Mutations in an antibody Fv modelled against a winged helix DNA-binding domain-containing protein

The Fv covered a largely helical surface of the target, a winged helix DNA-binding domain-containing protein, where a hydrophobic patch adjoined an acidic loop and several basic side chains. All structures were computed, and every effect on binding is a prediction drawn from them, not a measurement.

Target: MIEAFQNINKAFESKVRLGIMAVLMVNEEADFNFLKEQLSLTDGNLASHTRALEELGYIECSKGFVGRKPRTVFRATKQGREAFKSHIEALENFLKST

Starting Fv: VH: DVQLQESGPSLVKPSQTLSLTCSVTGDSIDDRPWSWIRKFPGNRLEYMGYVTFLGYARYNPSLKSRISITRDTSKNQYYLDLNSVTTEDTATYYCANKGPTYWGQGTLVTVSA VL: DIVLTQSPATLSVTPGNSVSLSCRASQSVSDDLHWYQQKSHESPRLLIKAASILMSGIPSRFSGSGSGTDFTLSINSVETEDFGMYFCQQDYFTNLTFGGGTKLEIK

The two are predicted to dock like this:
Amino acid sequence: MIEAFQNINKAFESKVRLGIMAVLMVNEEADFNFLKEQLSLTDGNLASHTRALEELGYIECSKGFVGRKPRTVFRATKQGREAFKSHIEALENFLKST
Amino acid sequence: DVQLQESGPSLVKPSQTLSLTCSVTGDSIDDRPWSWIRKFPGNRLEYMGYVTFLGYARYNPSLKSRISITRDTSKNQYYLDLNSVTTEDTATYYCANKGPTYWGQGTLVTVSA
Amino acid sequence: DIVLTQSPATLSVTPGNSVSLSCRASQSVSDDLHWYQQKSHESPRLLIKAASILMSGIPSRFSGSGSGTDFTLSINSVETEDFGMYFCQQDYFTNLTFGGGTKLEIK
Repeated sequence: MIEAFQNINKAFESKVRLGIMAVLMVNEEADFNFLKEQLSLTDGNLASHTRALEELGYIECSKGFVGRKPRTVFRATKQGREAFKSHIEALENFLKST
Repeated sequence: DVQLQESGPSLVKPSQTLSLTCSVTGDSIDDRPWSWIRKFPGNRLEYMGYVTFLGYARYNPSLKSRISITRDTSKNQYYLDLNSVTTEDTATYYCANKGPTYWGQGTLVTVSA
Repeated sequence: DIVLTQSPATLSVTPGNSVSLSCRASQSVSDDLHWYQQKSHESPRLLIKAASILMSGIPSRFSGSGSGTDFTLSINSVETEDFGMYFCQQDYFTNLTFGGGTKLEIK
């Protein structure tokens, strides 16, 4: 029980980072505006959390333009998908032990 | 590189379960969300549902009580089960990624007595 | 559910002329509206994603525009290979939906 709790991934204690990963677990990719709208975030809040996930190696981003508008696209890495799966499994195991 | 192939019966009787398999090559089914889409006579497309990276499925609400999408990662396959079919379920069934950008060739399933 | 209404249902055109196909959403889908082409005996092919992004390998005579509820697929100087069905599709909401389609046929 205590070991199951300690295995909970600290990166996903933020509901924003958890939400970003959840969107990327059901979509092959999502751009900045899609994530912002789906999660009801400000630009700064989303940018901060995507940077944190990228530094952890959980997401990757591609930056470019569509016409004159900047477009940033995010994808979960295999490491990020495995980390998210392990987080869900840790929570399930914790619940089963209580 | 990614290839999808549908397989299963071409004829199903009313009230039975329609069961289809999608075999995926060139990619691991763990690495994408995968979907089932059907095209009715008259060219209408319906997005039936998909299975996520985690293996959880999401379904079109119109089919929720009748549909099951599952996968077997050891075989690199995912499946459609559609229960209690009627002649209105006659369609060409496609497997595809969620997006969808990779499509199988489609398989015609006729529901007839 | 988000209903996508495509118009016209059938569009007859002489090759070389330009056409526009309409897709209207029952609620805003932002720019998460995609266009597919399906020719006879083929699987659908993605032409335009996110309202206006032309997919690699798709001829530049295709373009998309719109946001929110009103979207347009434009084909400049239609070629004989362009005849077939055209569908819009949204993935802004969890329940992904297709429009009813527009048949582009030779006049």

Residues are numbered sequentially along each chain. H: and L: mark the heavy and light chains, and target residues have no prefix. Each trial was compared with the parent sequence, the best design up to that point.

Trial 1 introduced H:F53T/H:L54Y/L:S30G/L:I53L. In CDR-H2, H:F53 had rested against L24, M25 and R81, and H:L54 against M25, F84 and K85. L:S30 had hydrogen-bonded to E37, and L:I53 had contacted V66 and R71. According to the structural model, the set greatly decreased binding. No reliable pose emerged; losing the aromatic ring may have contributed, but the mutations were not separated.

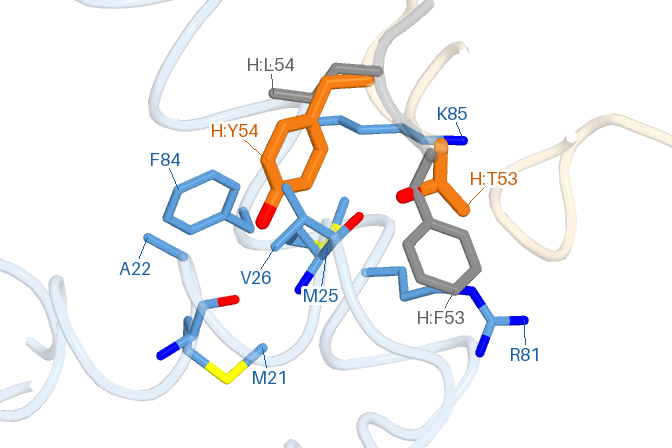
H:L54Y and H:F53T overlaid on the parent pose near M25, R81, F84 and K85, with old side chains gray, new ones orange and target residues blue. Each close-up shows one of several predicted models, with close polar atoms joined by dashes; a bond that most other predictions lack is treated as absent in the text.

Trial 2 tested H:Y50H/H:G99M/L:S30G/L:I53R. H:Y50 had lain against V26 and H:G99 had grazed E28, while the light-chain residues met E37, V66 and R71 as before. The variant was expected to bind far more weakly. Its placement was uncertain, though an arginine beside R71 could have been repelled.

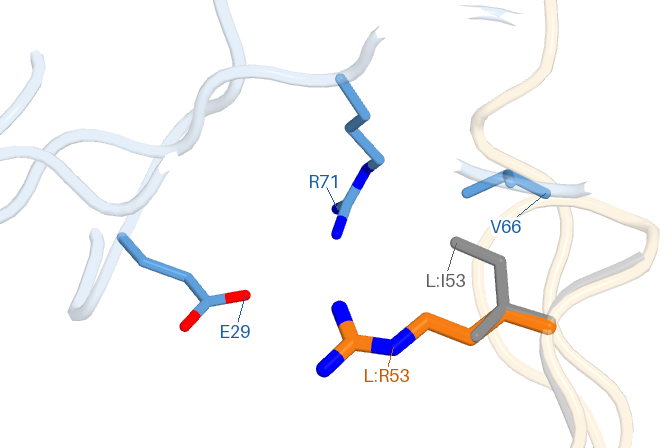
L:I53R overlaid on the parent pose, with E29, V66 and R71.

Trial 3 combined H:R32K/H:G99S on either side of the pairing between CDR-H1 and CDR-H3 and E28: the arginine had formed a salt bridge with it, and the glycine a marginal contact. Of the two sequences, the parent was by far the better predicted binder. The variant had no dependable pose despite retaining the charge, so arginine's shape or glycine's small size may have mattered.

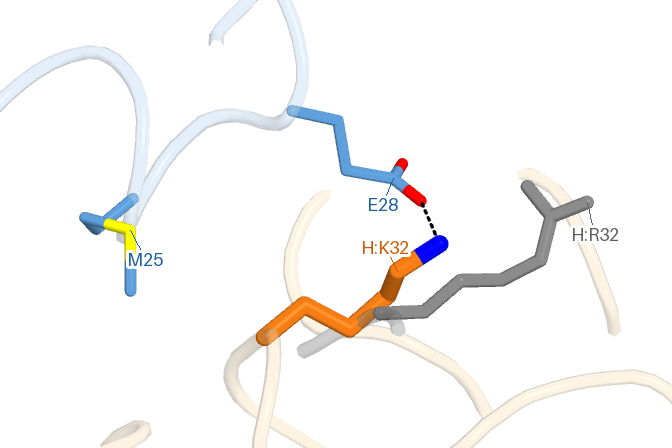
H:R32K beside M25 and E28.

Trial 4 made H:R58Y, at a CDR-H2 position without stable target contact. For this binder, the mutation was predicted to hinder binding. The pose became uncertain, which the original contacts did not explain.

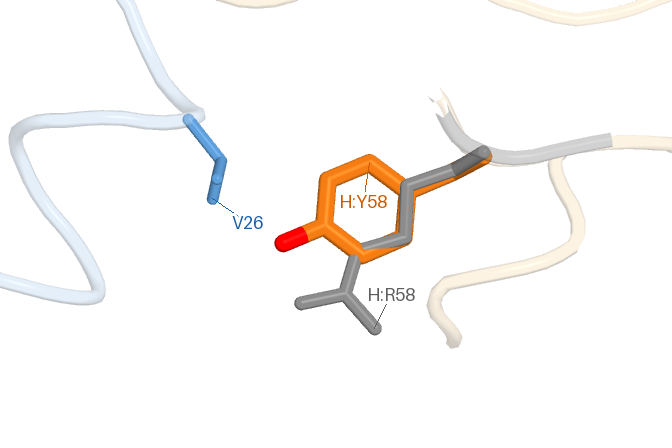
H:R58Y overlaid on the parent pose near V26.

Trial 5 paired H:Y56M/H:N97K. H:Y56 had only brushed E92, whereas H:N97 in CDR-H3 had nestled against E28 and hydrogen-bonded to it. In the model, the pair sharply reduced binding. No geometry could be trusted, but lysine, although complementary in charge, may have been too long to replace asparagine.

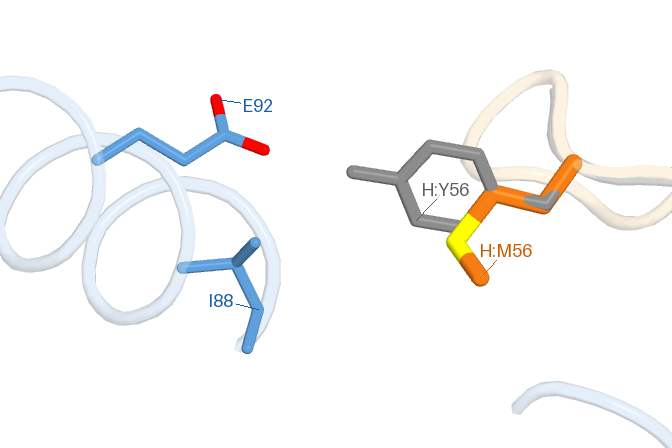
H:Y56M overlaid on the parent pose near I88 and E92.

Trial 6 made H:F53L alone, replacing the ring that lay on L24, M25 and R81. One would expect this variant to bind much more weakly than the parent sequence. It found no clear pose, suggesting that hydrophobicity was insufficient here without a broad aromatic face.

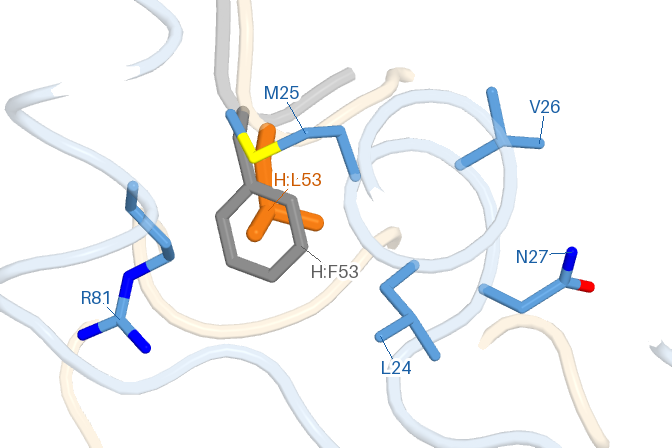
H:F53L with L24, M25, V26 and R81.

Trial 7 introduced H:D30N/H:F53Y/H:K98R/H:G99R. H:D30 and H:G99 had skimmed R81 and E28, respectively, and H:F53 occupied the M25 patch. H:K98 had contacted V26 and hydrogen-bonded to N27. The comparison strongly favored the parent as the predicted binder. The new contacts were unresolved; adjacent arginines might have crowded CDR-H3.

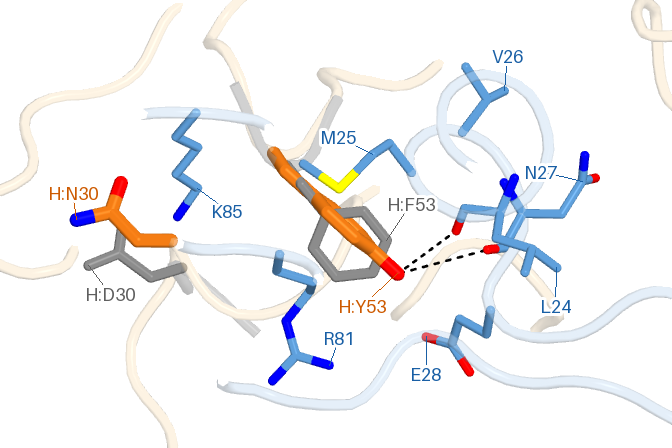
H:F53Y and H:D30N near M25, E28, R81 and K85.

Trial 8 tested H:K98W/L:D32M/L:K49W/L:S52I. H:K98 had engaged V26 and N27, L:D32 had touched F34 close to the like-charged E37, and L:S52 had grazed V66. Framework residue L:K49 had formed a salt bridge with E29, near R71. These mutations were predicted to hinder binding severely. The pose was unreliable, perhaps because bulky hydrophobic groups had replaced polar partners of the acidic loop.

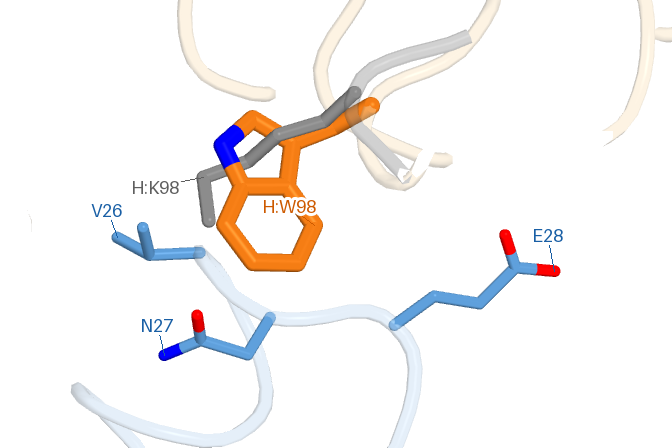
H:K98W beside V26, N27 and E28.

Trial 9 made H:K98T alone, at the lysine spanning V26 and N27. According to the model, binding decreased greatly. No settled pose was obtained, and threonine was probably too short to reproduce the lysine's packing and hydrogen bond.

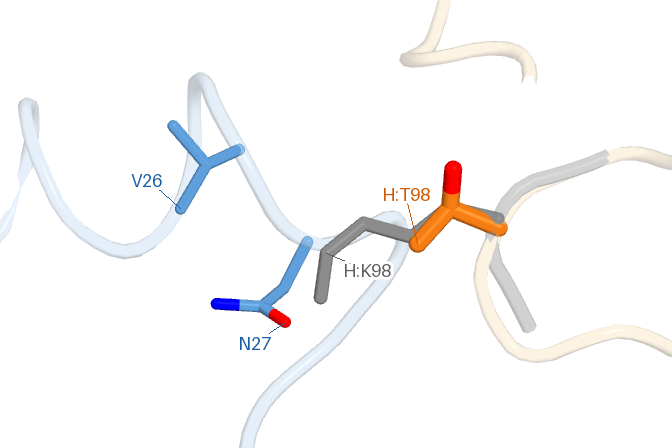
H:K98T overlaid on the parent pose near V26 and N27.

Trial 10 combined H:R32N/H:L54I, changing the salt-bridge partner of E28 and the leucine against M25, F84 and K85. The variant was expected to bind more weakly. Its position was uncertain, and either the lost charge or the altered branching could have been responsible.

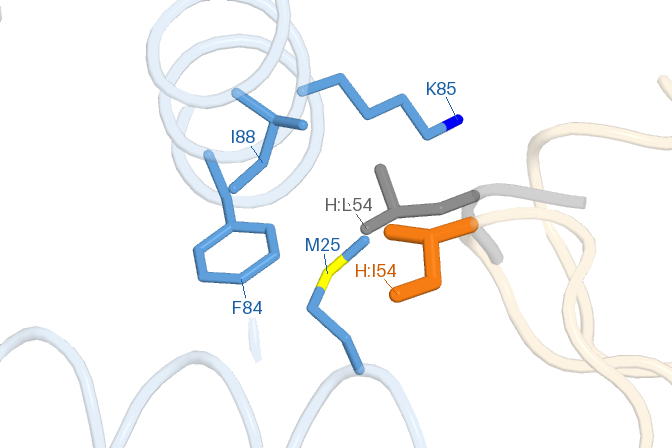
H:L54I among M25, F84, K85 and I88.

Trial 11 made H:D31Q in CDR-H1, where the aspartate had formed salt bridges with K78 and R81. The parent was much the stronger predicted binder of the two. The variant lacked a credible pose, consistent with a need for negative charge opposite these basic residues.

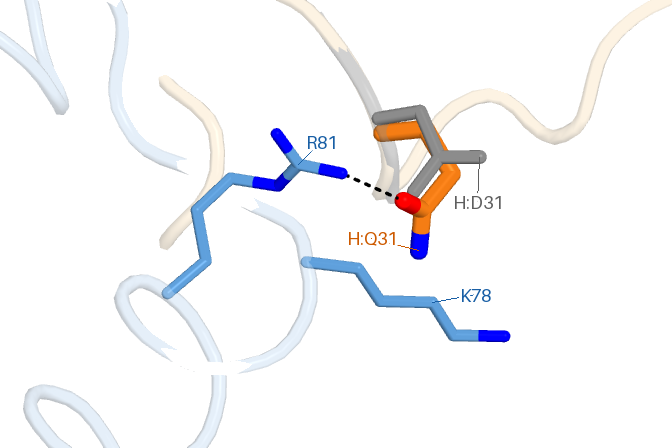
H:D31Q with K78 and R81.

Trial 12 made L:D91S in CDR-L3, where the aspartate had lightly touched F34. The mutation was predicted to help binding, and the variant became the parent sequence. Serine kept the same marginal contact, so contacts did not explain the gain. Removing negative charge near an acidic surface was one possible cause.

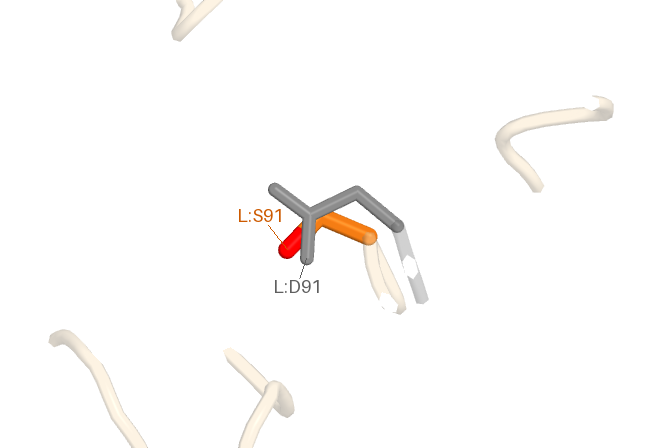
L:D91S, with no target residue close enough to be drawn.

Trial 13 paired H:F53Y/L:D32N. H:F53 had lain on L24, M25 and R81, with a backbone hydrogen bond to M25, and L:D32 had contacted F34 near E37. In the structural model, the pair increased binding, and both mutations were carried forward. H:Y53 kept the backbone bond and the packing on M25 and R81, but not L24. L:N32 stayed on F34, while L:Y92 gained packing on F34 and a hydrogen bond to E37. Relief of repulsion from E37 plausibly helped, though neither mutation was isolated. H:F53Y had also appeared in trial 7, suggesting that its companions caused that loss.

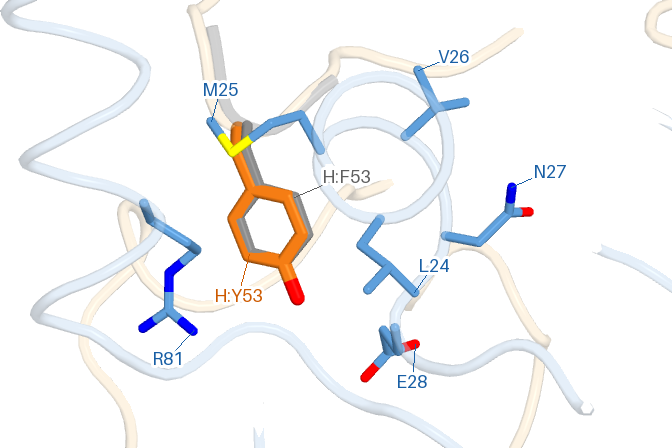
H:F53Y with L24, M25, V26, E28 and R81.

Trial 14 introduced H:P33V/H:T52S/H:Y56R/H:R58Y. H:P33 had rested on E28, H:T52 had brushed M25 and V26, H:Y56 had grazed E92, and H:R58 had no stable contact. The variant was expected to bind more tightly, and it became the parent sequence. H:V33, H:S52 and H:Y58 all packed against V26, and H:R56 made no lasting contact. H:V33 also contacted E28 and hydrogen-bonded to it through the backbone, where proline lacks an amide hydrogen. These gains apparently outweighed the loss of the H:R32 salt bridge and of H:K98 packing on V26. Because H:R58Y alone had been unfavorable in trial 4, its effect probably depended on the surrounding sequence.

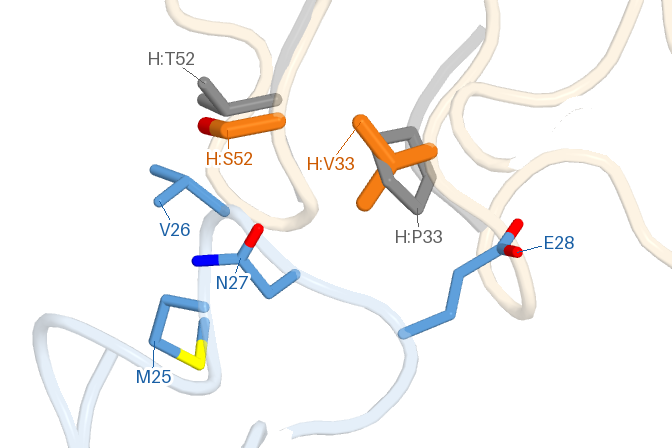
H:P33V and H:T52S beside M25, V26, N27 and E28.

Trial 15 combined H:D30E/L:D31S. H:D30 had skimmed R81, and L:D31 had sat near the target's like-charged D31. Neither sequence was clearly the better predicted binder, so the parent was retained. H:E30 only grazed K78 and R81, and L:S31 had no stable contact, suggesting that both positions were peripheral.

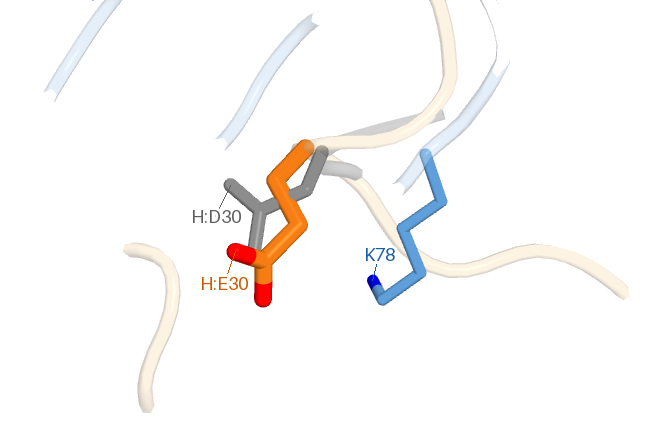
H:D30E near K78.

The best design was that of trial 14, carrying H:P33V/H:T52S/H:F53Y/H:Y56R/H:R58Y/L:D32N/L:D91S. It was predicted to bind far better than the starting Fv, with a confidently modelled interface.

Final Fv: VH: DVQLQESGPSLVKPSQTLSLTCSVTGDSIDDRVWSWIRKFPGNRLEYMGYVSYLGRAYYNPSLKSRISITRDTSKNQYYLDLNSVTTEDTATYYCANKGPTYWGQGTLVTVSA VL: DIVLTQSPATLSVTPGNSVSLSCRASQSVSDNLHWYQQKSHESPRLLIKAASILMSGIPSRFSGSGSGTDFTLSINSVETEDFGMYFCQQSYFTNLTFGGGTKLEIK

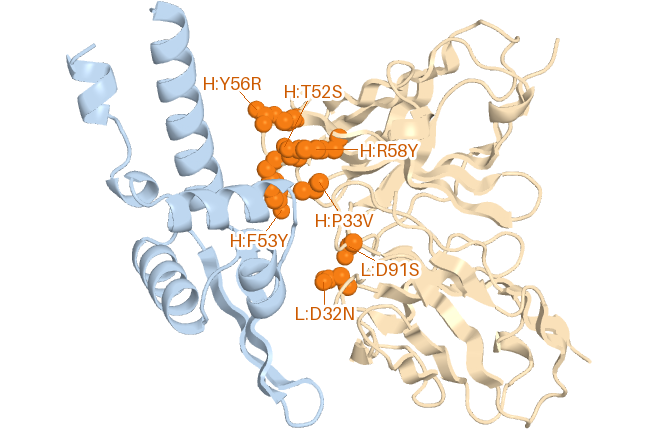
The final complex, with the target pale blue, the Fv pale orange and side chains differing from the start as orange spheres.

Overall, the predictions favored an aromatic ring at H:53 over M25 and R81, and an acid at H:31 opposite R81. They favored lysine at H:98, hydrogen-bonded to N27 and the V26 backbone, and close packing around V26, supplied jointly by H:V33, H:S52 and H:Y58. The best design also retained H:L54 against M25, F84 and K85, H:R32 and H:N97 against E28, and L:K49 paired with E29, although these were changed only in combinations. Near F34 and E37, the models preferred neutral polar residues to aspartate at L:91 and probably L:32. They argued against smaller, nonaromatic residues at H:53, neutralizing H:31 and shortening H:98, and every combination that replaced H:G99 was also unfavorable.